The target is a bacterial ubiquitinyl hydrolase 1, with the sequence: MRLWHSELIPFLPKSQLLAQWRELNSIFKKQDQHILINYIYEYPKEDLYCYTALVLEEMRNRHINIRTIDKMEHYFENVQPSSIYEPFKQHHDIQYLTICYFNLLEKYIRGQKDFTSDQFENLKHFYEEKKEQLN

The starting nanobody, numbered sequentially rather than by an antibody scheme, is: QLQLVESGGGLVQAGGSMRLSCAASGSVPAVLVGWHRQAPGKQRELVAAIMLGKTSYDDSVKGRFTISRDNTKNTVYLQMNSLKVEDTAVYYCARTYLGGGGKTYWGQGTQVTVSS

Co-folded model of the target and the binder:
Amino acid sequence: MRLWHSELIPFLPKSQLLAQWRELNSIFKKQDQHILINYIYEYPKEDLYCYTALVLEEMRNRHINIRTIDKMEHYFENVQPSSIYEPFKQHHDIQYLTICYFNLLEKYIRGQKDFTSDQFENLKHFYEEKKEQLN
Amino acid sequence: QLQLVESGGGLVQAGGSMRLSCAASGSVPAVLVGWHRQAPGKQRELVAAIMLGKTSYDDSVKGRFTISRDNTKNTVYLQMNSLKVEDTAVYYCARTYLGGGGKTYWGQGTQVTVSS
Repeated sequence: MRLWHSELIPFLPKSQLLAQWRELNSIFKKQDQHILINYIYEYPKEDLYCYTALVLEEMRNRHINIRTIDKMEHYFENVQPSSIYEPFKQHHDIQYLTICYFNLLEKYIRGQKDFTSDQFENLKHFYEEKKEQLN
Repeated sequence: QLQLVESGGGLVQAGGSMRLSCAASGSVPAVLVGWHRQAPGKQRELVAAIMLGKTSYDDSVKGRFTISRDNTKNTVYLQMNSLKVEDTAVYYCARTYLGGGGKTYWGQGTQVTVSS
């Protein structure tokens, strides 16, 4: 269980995107405790709210039907939309982006069937451009 | 190039109604969508916002203004009822996209003038 780096959400293969939505719903219901995600509870709920918006907007852009949002609505009942926001900005840094990229690279190399060569090339191009901006 | 075009502004008498529209070129996912306003000599302020269907309003407009979006037209609306002279301002549509570091795009603004 992990939250993919927020900037990688548009580049996820469909199975990883859908899994992310399921994992978010588990967090909404149970407030899961895992070493890879526990940092999210050190941020305001507005960070996870914004992260959730990214996942759902990408699902909508891909025409993926979202049938129920009840757990999300309950979990965020006291959260209000705010101005511009980068979710988990300090944790979702270049080092975290690199870790997430290589995890997705490994899935591609192992032949994950819903990860097309065009999708992977888009991800690779984004990662390489992001790294160059920081050098 | 993403462009936001506001429309629907103009002159209206106090107590009247007006609907602002903001159309976006292209289909780009937006994390936060909202309306801001800037009255003469004042700073730009958030009026209404929508994210994941949840809305937020400035206290001065609650119960009078309603934000909504039509994803099929890629358009955001601000319905303004019971308008007051104090609502006179340039109204700006804003959309925040996460790609490229959470960039916010602004429309050029539309003037709303409420006369007594």

All structures and binding outcomes described here are computed, not measured.

## Gly99Ala

The Gly99Ala change in CDR3 is predicted to help binding. Neither residue holds a steady contact with the target, so contacts do not explain the gain. Alanine restricts the backbone more than glycine and may steady the loop. This variant becomes the parent, the design on which further substitutions are made and judged.

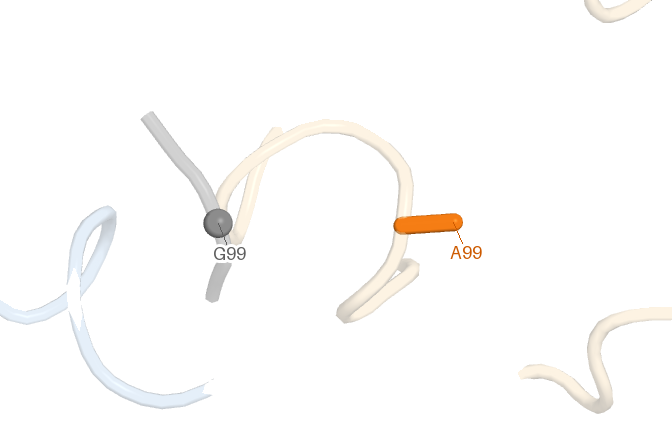
Gly99Ala, with the old binder laid onto the new pose, the old residue gray and the new orange; target residues, blue in close-ups, are too distant to appear. Only one of the repeated predictions is pictured each time, with dashes for its possible hydrogen bonds; the text follows the consensus of the predictions, so the two can differ.

## Gly53Phe

The Gly53Phe mutation in CDR2 leaves predicted affinity about the same. Where glycine had no lasting contact, phenylalanine lies against target Tyr49, Met72 and Glu73. The pose shifts, however, and binder His36 loses its hydrogen bond to target Tyr85 while binder Leu98 leaves target Glu57 and Glu58. Gains and losses may cancel, and the parent is kept.

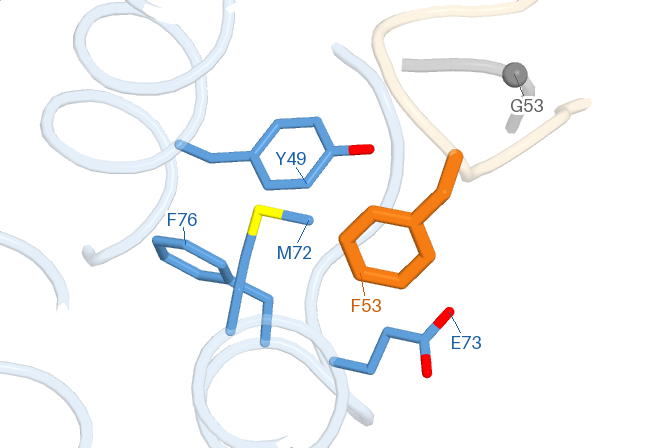
Gly53Phe with target Tyr49, Met72, Glu73 and Phe76.

## Gly101His

According to the model, Gly101His in CDR3 likely has no effect on binding. Glycine only grazes target Glu7 and Phe126, and histidine only grazes Glu7, so the added ring appears to find no useful partner. The substitution is not retained.

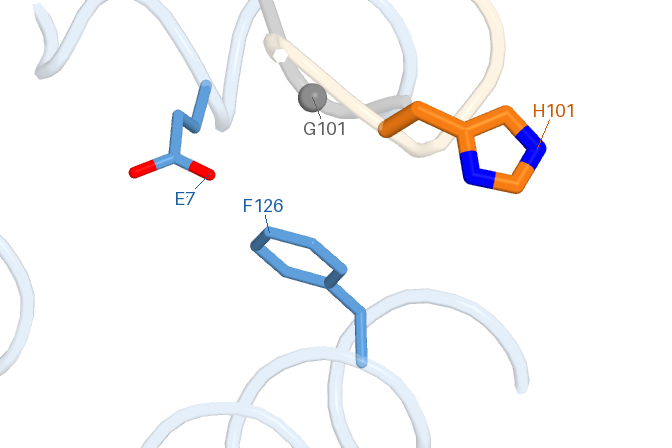
Gly101His with target Glu7 and Phe126.

## Val31Pro and Met51Leu

With Val31Pro in CDR1 and Met51Leu in CDR2, predicted engagement with the target intensifies greatly. Proline keeps valine's contacts with the helical target residues Ala53, Leu54 and Glu57. Leucine keeps methionine's contacts with target Tyr49 and Ala53 but exchanges Cys50 and Pro81 for Ile84.

The pose shifts, bringing binder Leu32 against target Ile84 and giving binder Val28 a backbone hydrogen bond to target Asn61. Both new residues are less flexible than the old and may seat the loops better, although their contributions cannot be separated. Both are carried forward.

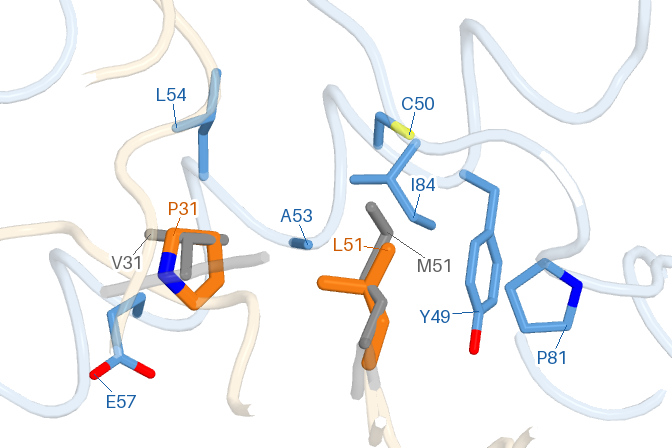
Val31Pro and Met51Leu with target Tyr49, Cys50, Ala53, Leu54, Glu57, Pro81 and Ile84.

## Gly53Phe alongside Pro31 and Leu51

In this parent, the Gly53Phe change is predicted to help binding. A position without steady contacts now places a ring against target Tyr49, Met72, Glu73 and Phe76, a largely nonpolar patch suited to an aromatic side chain. Binder Leu52 also gains contact with target Met72. The contrast with the earlier neutral result suggests that the revised pose accommodates the ring without sacrificing other contacts. This variant becomes the parent.

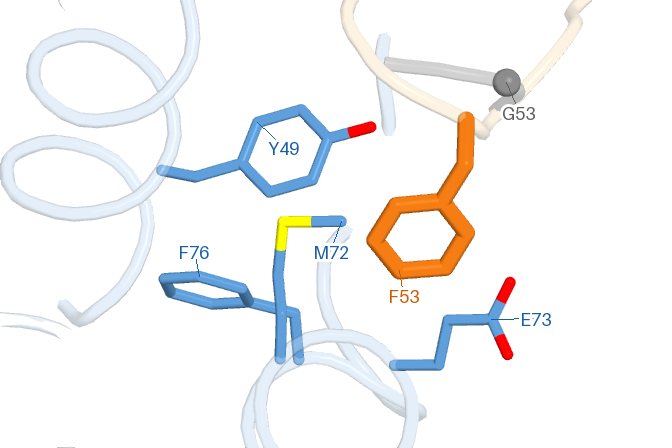
Gly53Phe with target Tyr49, Met72, Glu73 and Phe76.

## Ser56Phe and Gly100Ala

Together, Ser56Phe in CDR2 and Gly100Ala in CDR3 compromise predicted affinity. Phenylalanine meets only target Pro81, as serine did, and alanine brushes target Glu7 and Glu86, as glycine did. The extra bulk thus finds no new partner, while binder Lys54 loses its packing against target Glu77. Either substitution could be responsible, and neither is kept.

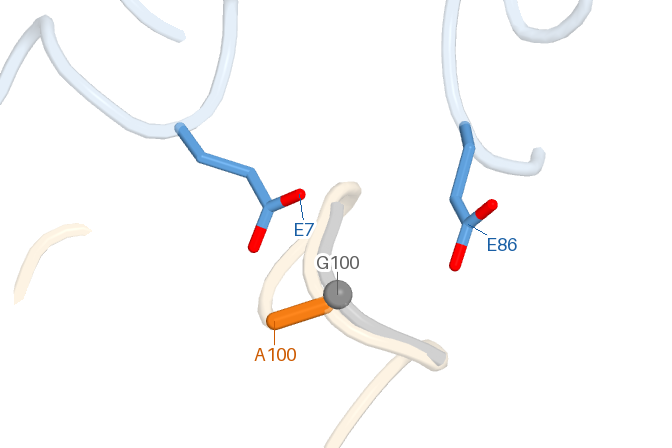
Gly100Ala with target Glu7 and Glu86.

## Leu52Arg

The model indicates that Leu52Arg in CDR2 likely diminishes binding severely. Leucine nestles among target Tyr49, Thr52, Ala53, Leu56 and Met72, whereas the arginine variant cannot be placed reliably on the target. A long, charged side chain is probably incompatible with this mostly hydrophobic pocket. The parent stands.

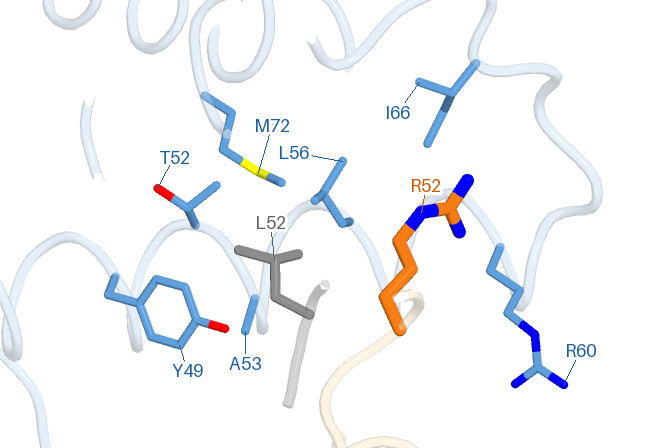
Leu52Arg with target Tyr49, Thr52, Ala53, Leu56, Arg60, Ile66 and Met72.

## Leu32Met and Phe53Tyr

With Leu32Met in CDR1 and Phe53Tyr in CDR2, modelled engagement fades. Methionine loses leucine's contact with target Ile84, and tyrosine stays against target Tyr49, Met72 and Glu73 but no longer meets Phe76. The flexibility of methionine, the polar hydroxyl of tyrosine, or both may loosen the packing. Neither substitution is retained.

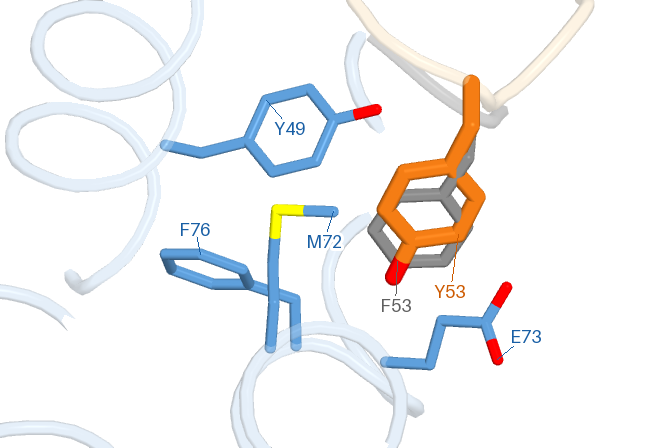
Phe53Tyr with target Tyr49, Met72, Glu73 and Phe76.

## Pro31Ala and Ala99Gly

The combined Pro31Ala and Ala99Gly change is expected to hurt binding. Binder Ala31 lacks proline's contacts with target Ala53, Leu54 and Glu57, although its neighbour Ala30 partly takes them over. Binder Gly99 gains a backbone hydrogen bond with target Tyr85, but the salt bridge from binder Arg95 to target Glu57 disappears. This pair alone cannot apportion the loss, and the parent is unchanged.

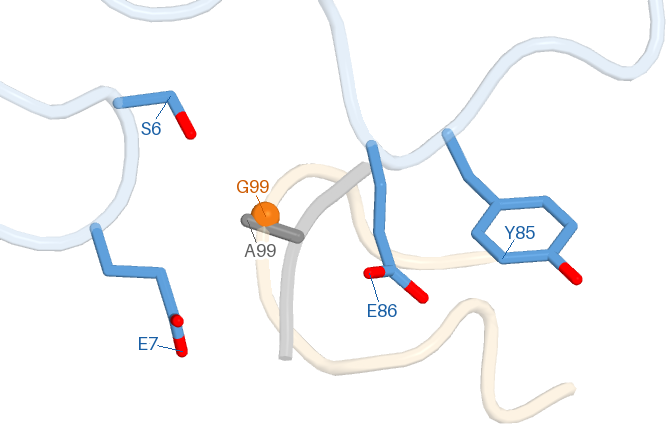
Ala99Gly with target Ser6, Glu7, Tyr85 and Glu86.

## Pro29Glu

The Pro29Glu mutation in CDR1 sharply compromises computed affinity. Proline rests against target Pro10, whereas glutamate forms a salt bridge with target Arg60 in a shifted pose. Binder Pro31 leaves target Ala53 and Leu54, and binder Val28 loses its hydrogen bond to target Asn61. The new charge pair apparently cannot repay the disturbance to the loop, so proline stays.

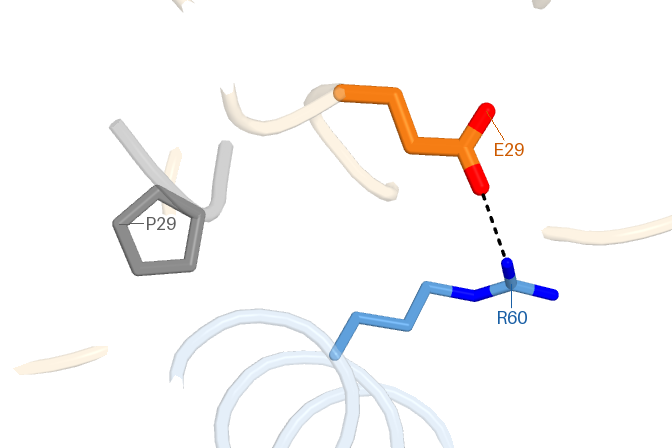
Pro29Glu with target Arg60, the old binder laid onto the new pose.

## Ala99Gly

By the model's account, Ala99Gly alone likely diminishes binding. Alanine merely skims target Ser6, Glu7 and Glu86, while glycine makes a backbone-to-backbone hydrogen bond with target Tyr85, so contacts again fail to explain the preference. The result is consistent with alanine restraining CDR3, and alanine is kept. It also means that the earlier paired loss need not have come from Pro31Ala.

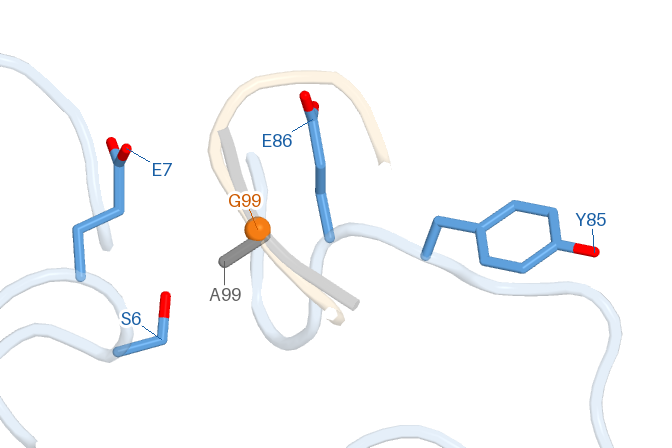
Ala99Gly with target Ser6, Glu7, Tyr85 and Glu86.

## Leu98Ser

The Leu98Ser variant's predicted engagement fades drastically. This CDR3 leucine lies against target Cys50 and Ile84, whereas serine sits by target Leu54 and Tyr85. In CDR2, binder Leu52 and Phe53 lose target Met72 and Phe76, respectively. A small polar residue probably cannot replace a hydrophobic anchor that helps position the other loops. The parent is retained.

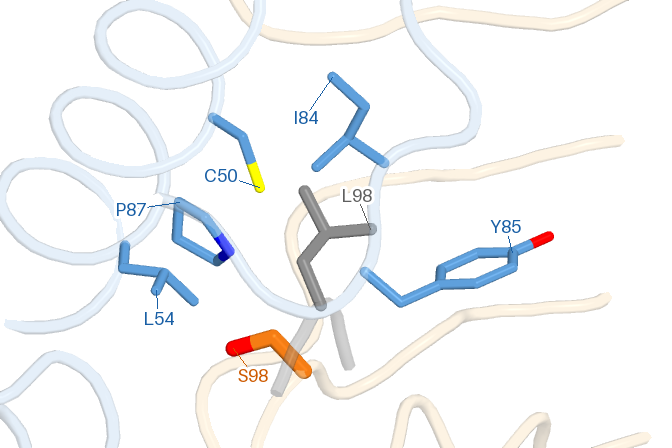
Leu98Ser with target Cys50, Leu54, Ile84, Tyr85 and Pro87.

## Tyr97Arg

The Tyr97Arg change in CDR3 is predicted to hurt binding. Tyrosine leans on target Leu54, but arginine finds no stable partner, and the hydrogen bond from binder Val28 to target Asn61 is lost. An aromatic ring presumably covers the leucine better than a charged group does. Tyrosine remains.

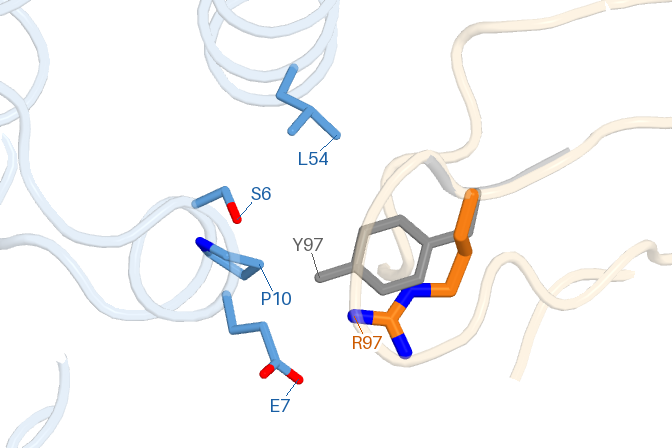
Tyr97Arg with target Ser6, Glu7, Pro10 and Leu54.

## Leu52Met

The Leu52Met mutation is expected to spare affinity for the target. Methionine reproduces leucine's contacts with target Tyr49, Thr52, Ala53, Leu56 and Met72. Set beside the arginine result, this suggests that the pocket needs a nonpolar side chain of about this size but tolerates a different shape. With no clear gain, the parent keeps leucine.

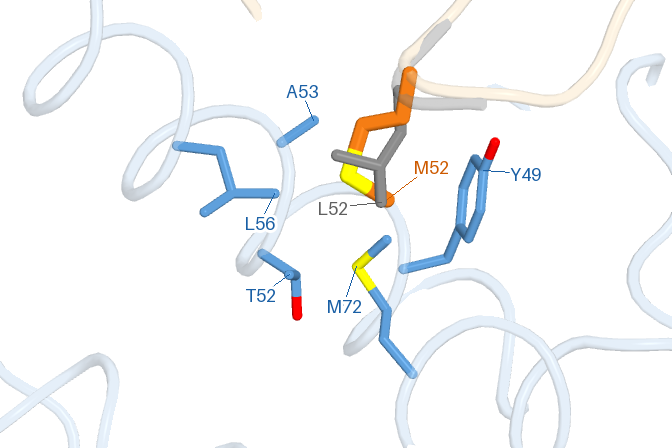
Leu52Met with target Tyr49, Thr52, Ala53, Leu56 and Met72.

## Ala30Val and Leu51Ile

In the model, Ala30Val in CDR1 with Leu51Ile in CDR2 likely diminishes binding greatly. Valine, like alanine, scarcely reaches target Glu57. Isoleucine retains target Tyr49 and Ile84 but trades Ala53 for Pro81 and Ser83, and binder Pro31 loses target Leu54. Both new residues branch close to the backbone, which may distort the fit against the helix, though neither is tested alone. The pair is not carried forward.

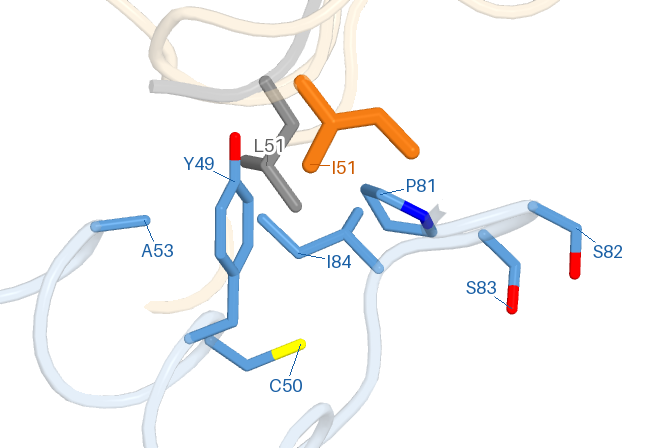
Leu51Ile with target Tyr49, Cys50, Ala53, Pro81, Ser82, Ser83 and Ile84.

## Phe53Asp and Leu98Gly

With Phe53Asp and Leu98Gly, computed engagement falls steeply. Aspartate hydrogen-bonds to target Tyr49 but gives up the ring's packing and brings a negative charge near target Glu73. Glycine loses leucine's contacts with target Cys50 and Ile84. Charge repulsion and lost hydrophobic contact may both contribute, in unknown proportion, and the parent stands.

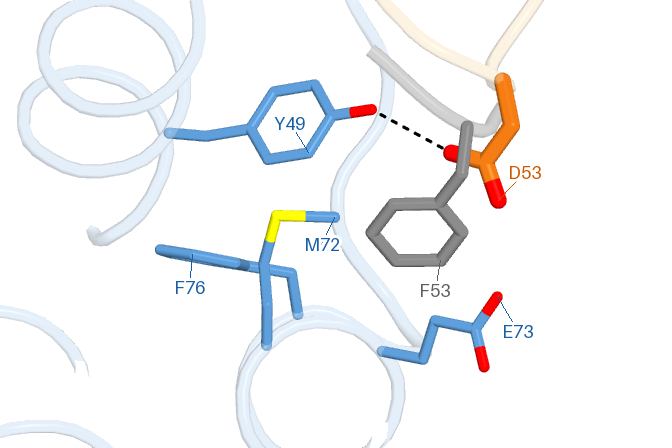
Phe53Asp with target Tyr49, Met72, Glu73 and Phe76.

## The final design and the target's preferences

The best design overall carries Val31Pro, Met51Leu, Gly53Phe and Gly99Ala. Its interface is modelled with confidence, and it is predicted to bind far better than the starting nanobody.

Its sequence is: QLQLVESGGGLVQAGGSMRLSCAASGSVPAPLVGWHRQAPGKQRELVAAILLFKTSYDDSVKGRFTISRDNTKNTVYLQMNSLKVEDTAVYYCARTYLAGGGKTYWGQGTQVTVSS

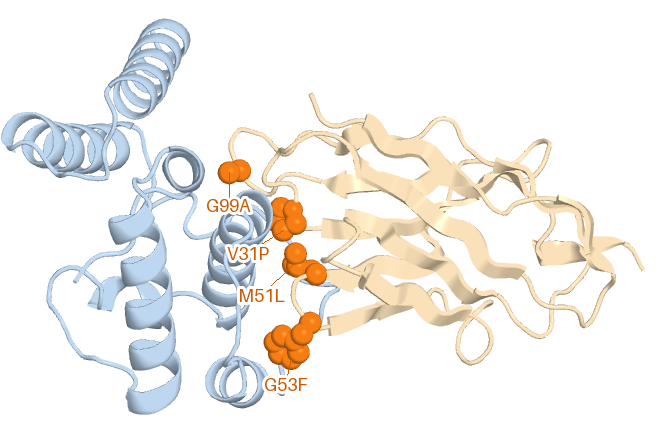
The final complex, with the target pale blue, the binder pale orange and the side chains that differ from the start as orange spheres.

The predictions favor a binder that covers the helical surface around target Tyr49 and Ala53 with nonpolar side chains. In CDR2, this means leucine or methionine at position 52 and, given a suitable pose, phenylalanine at 53, facing target Met72 and Phe76. Binder Pro31 and Leu51 are favored as a pair. In CDR3, the preferences are aromatic Tyr97 against target Leu54, hydrophobic Leu98 against target Cys50 and Ile84, and alanine over glycine at position 99.

Polar contacts surround this core, although their importance is not tested directly. Binder Lys54 hydrogen-bonds to the target backbone at Phe76, Glu77 and Val79, and binder Arg69 and Arg95 form salt bridges with target Glu57.

The predictions disfavor the charged replacements tried at binder positions 29, 52 and 97, and a small polar residue at 98. Paired substitutions also caution, less directly, against more polar residues at binder position 53, branching near the backbone at 30 and 51, and added bulk at 56 and 100. Above all, they favor preserving the hydrophobic packing and the shape of the loops over gaining an isolated salt bridge or hydrogen bond.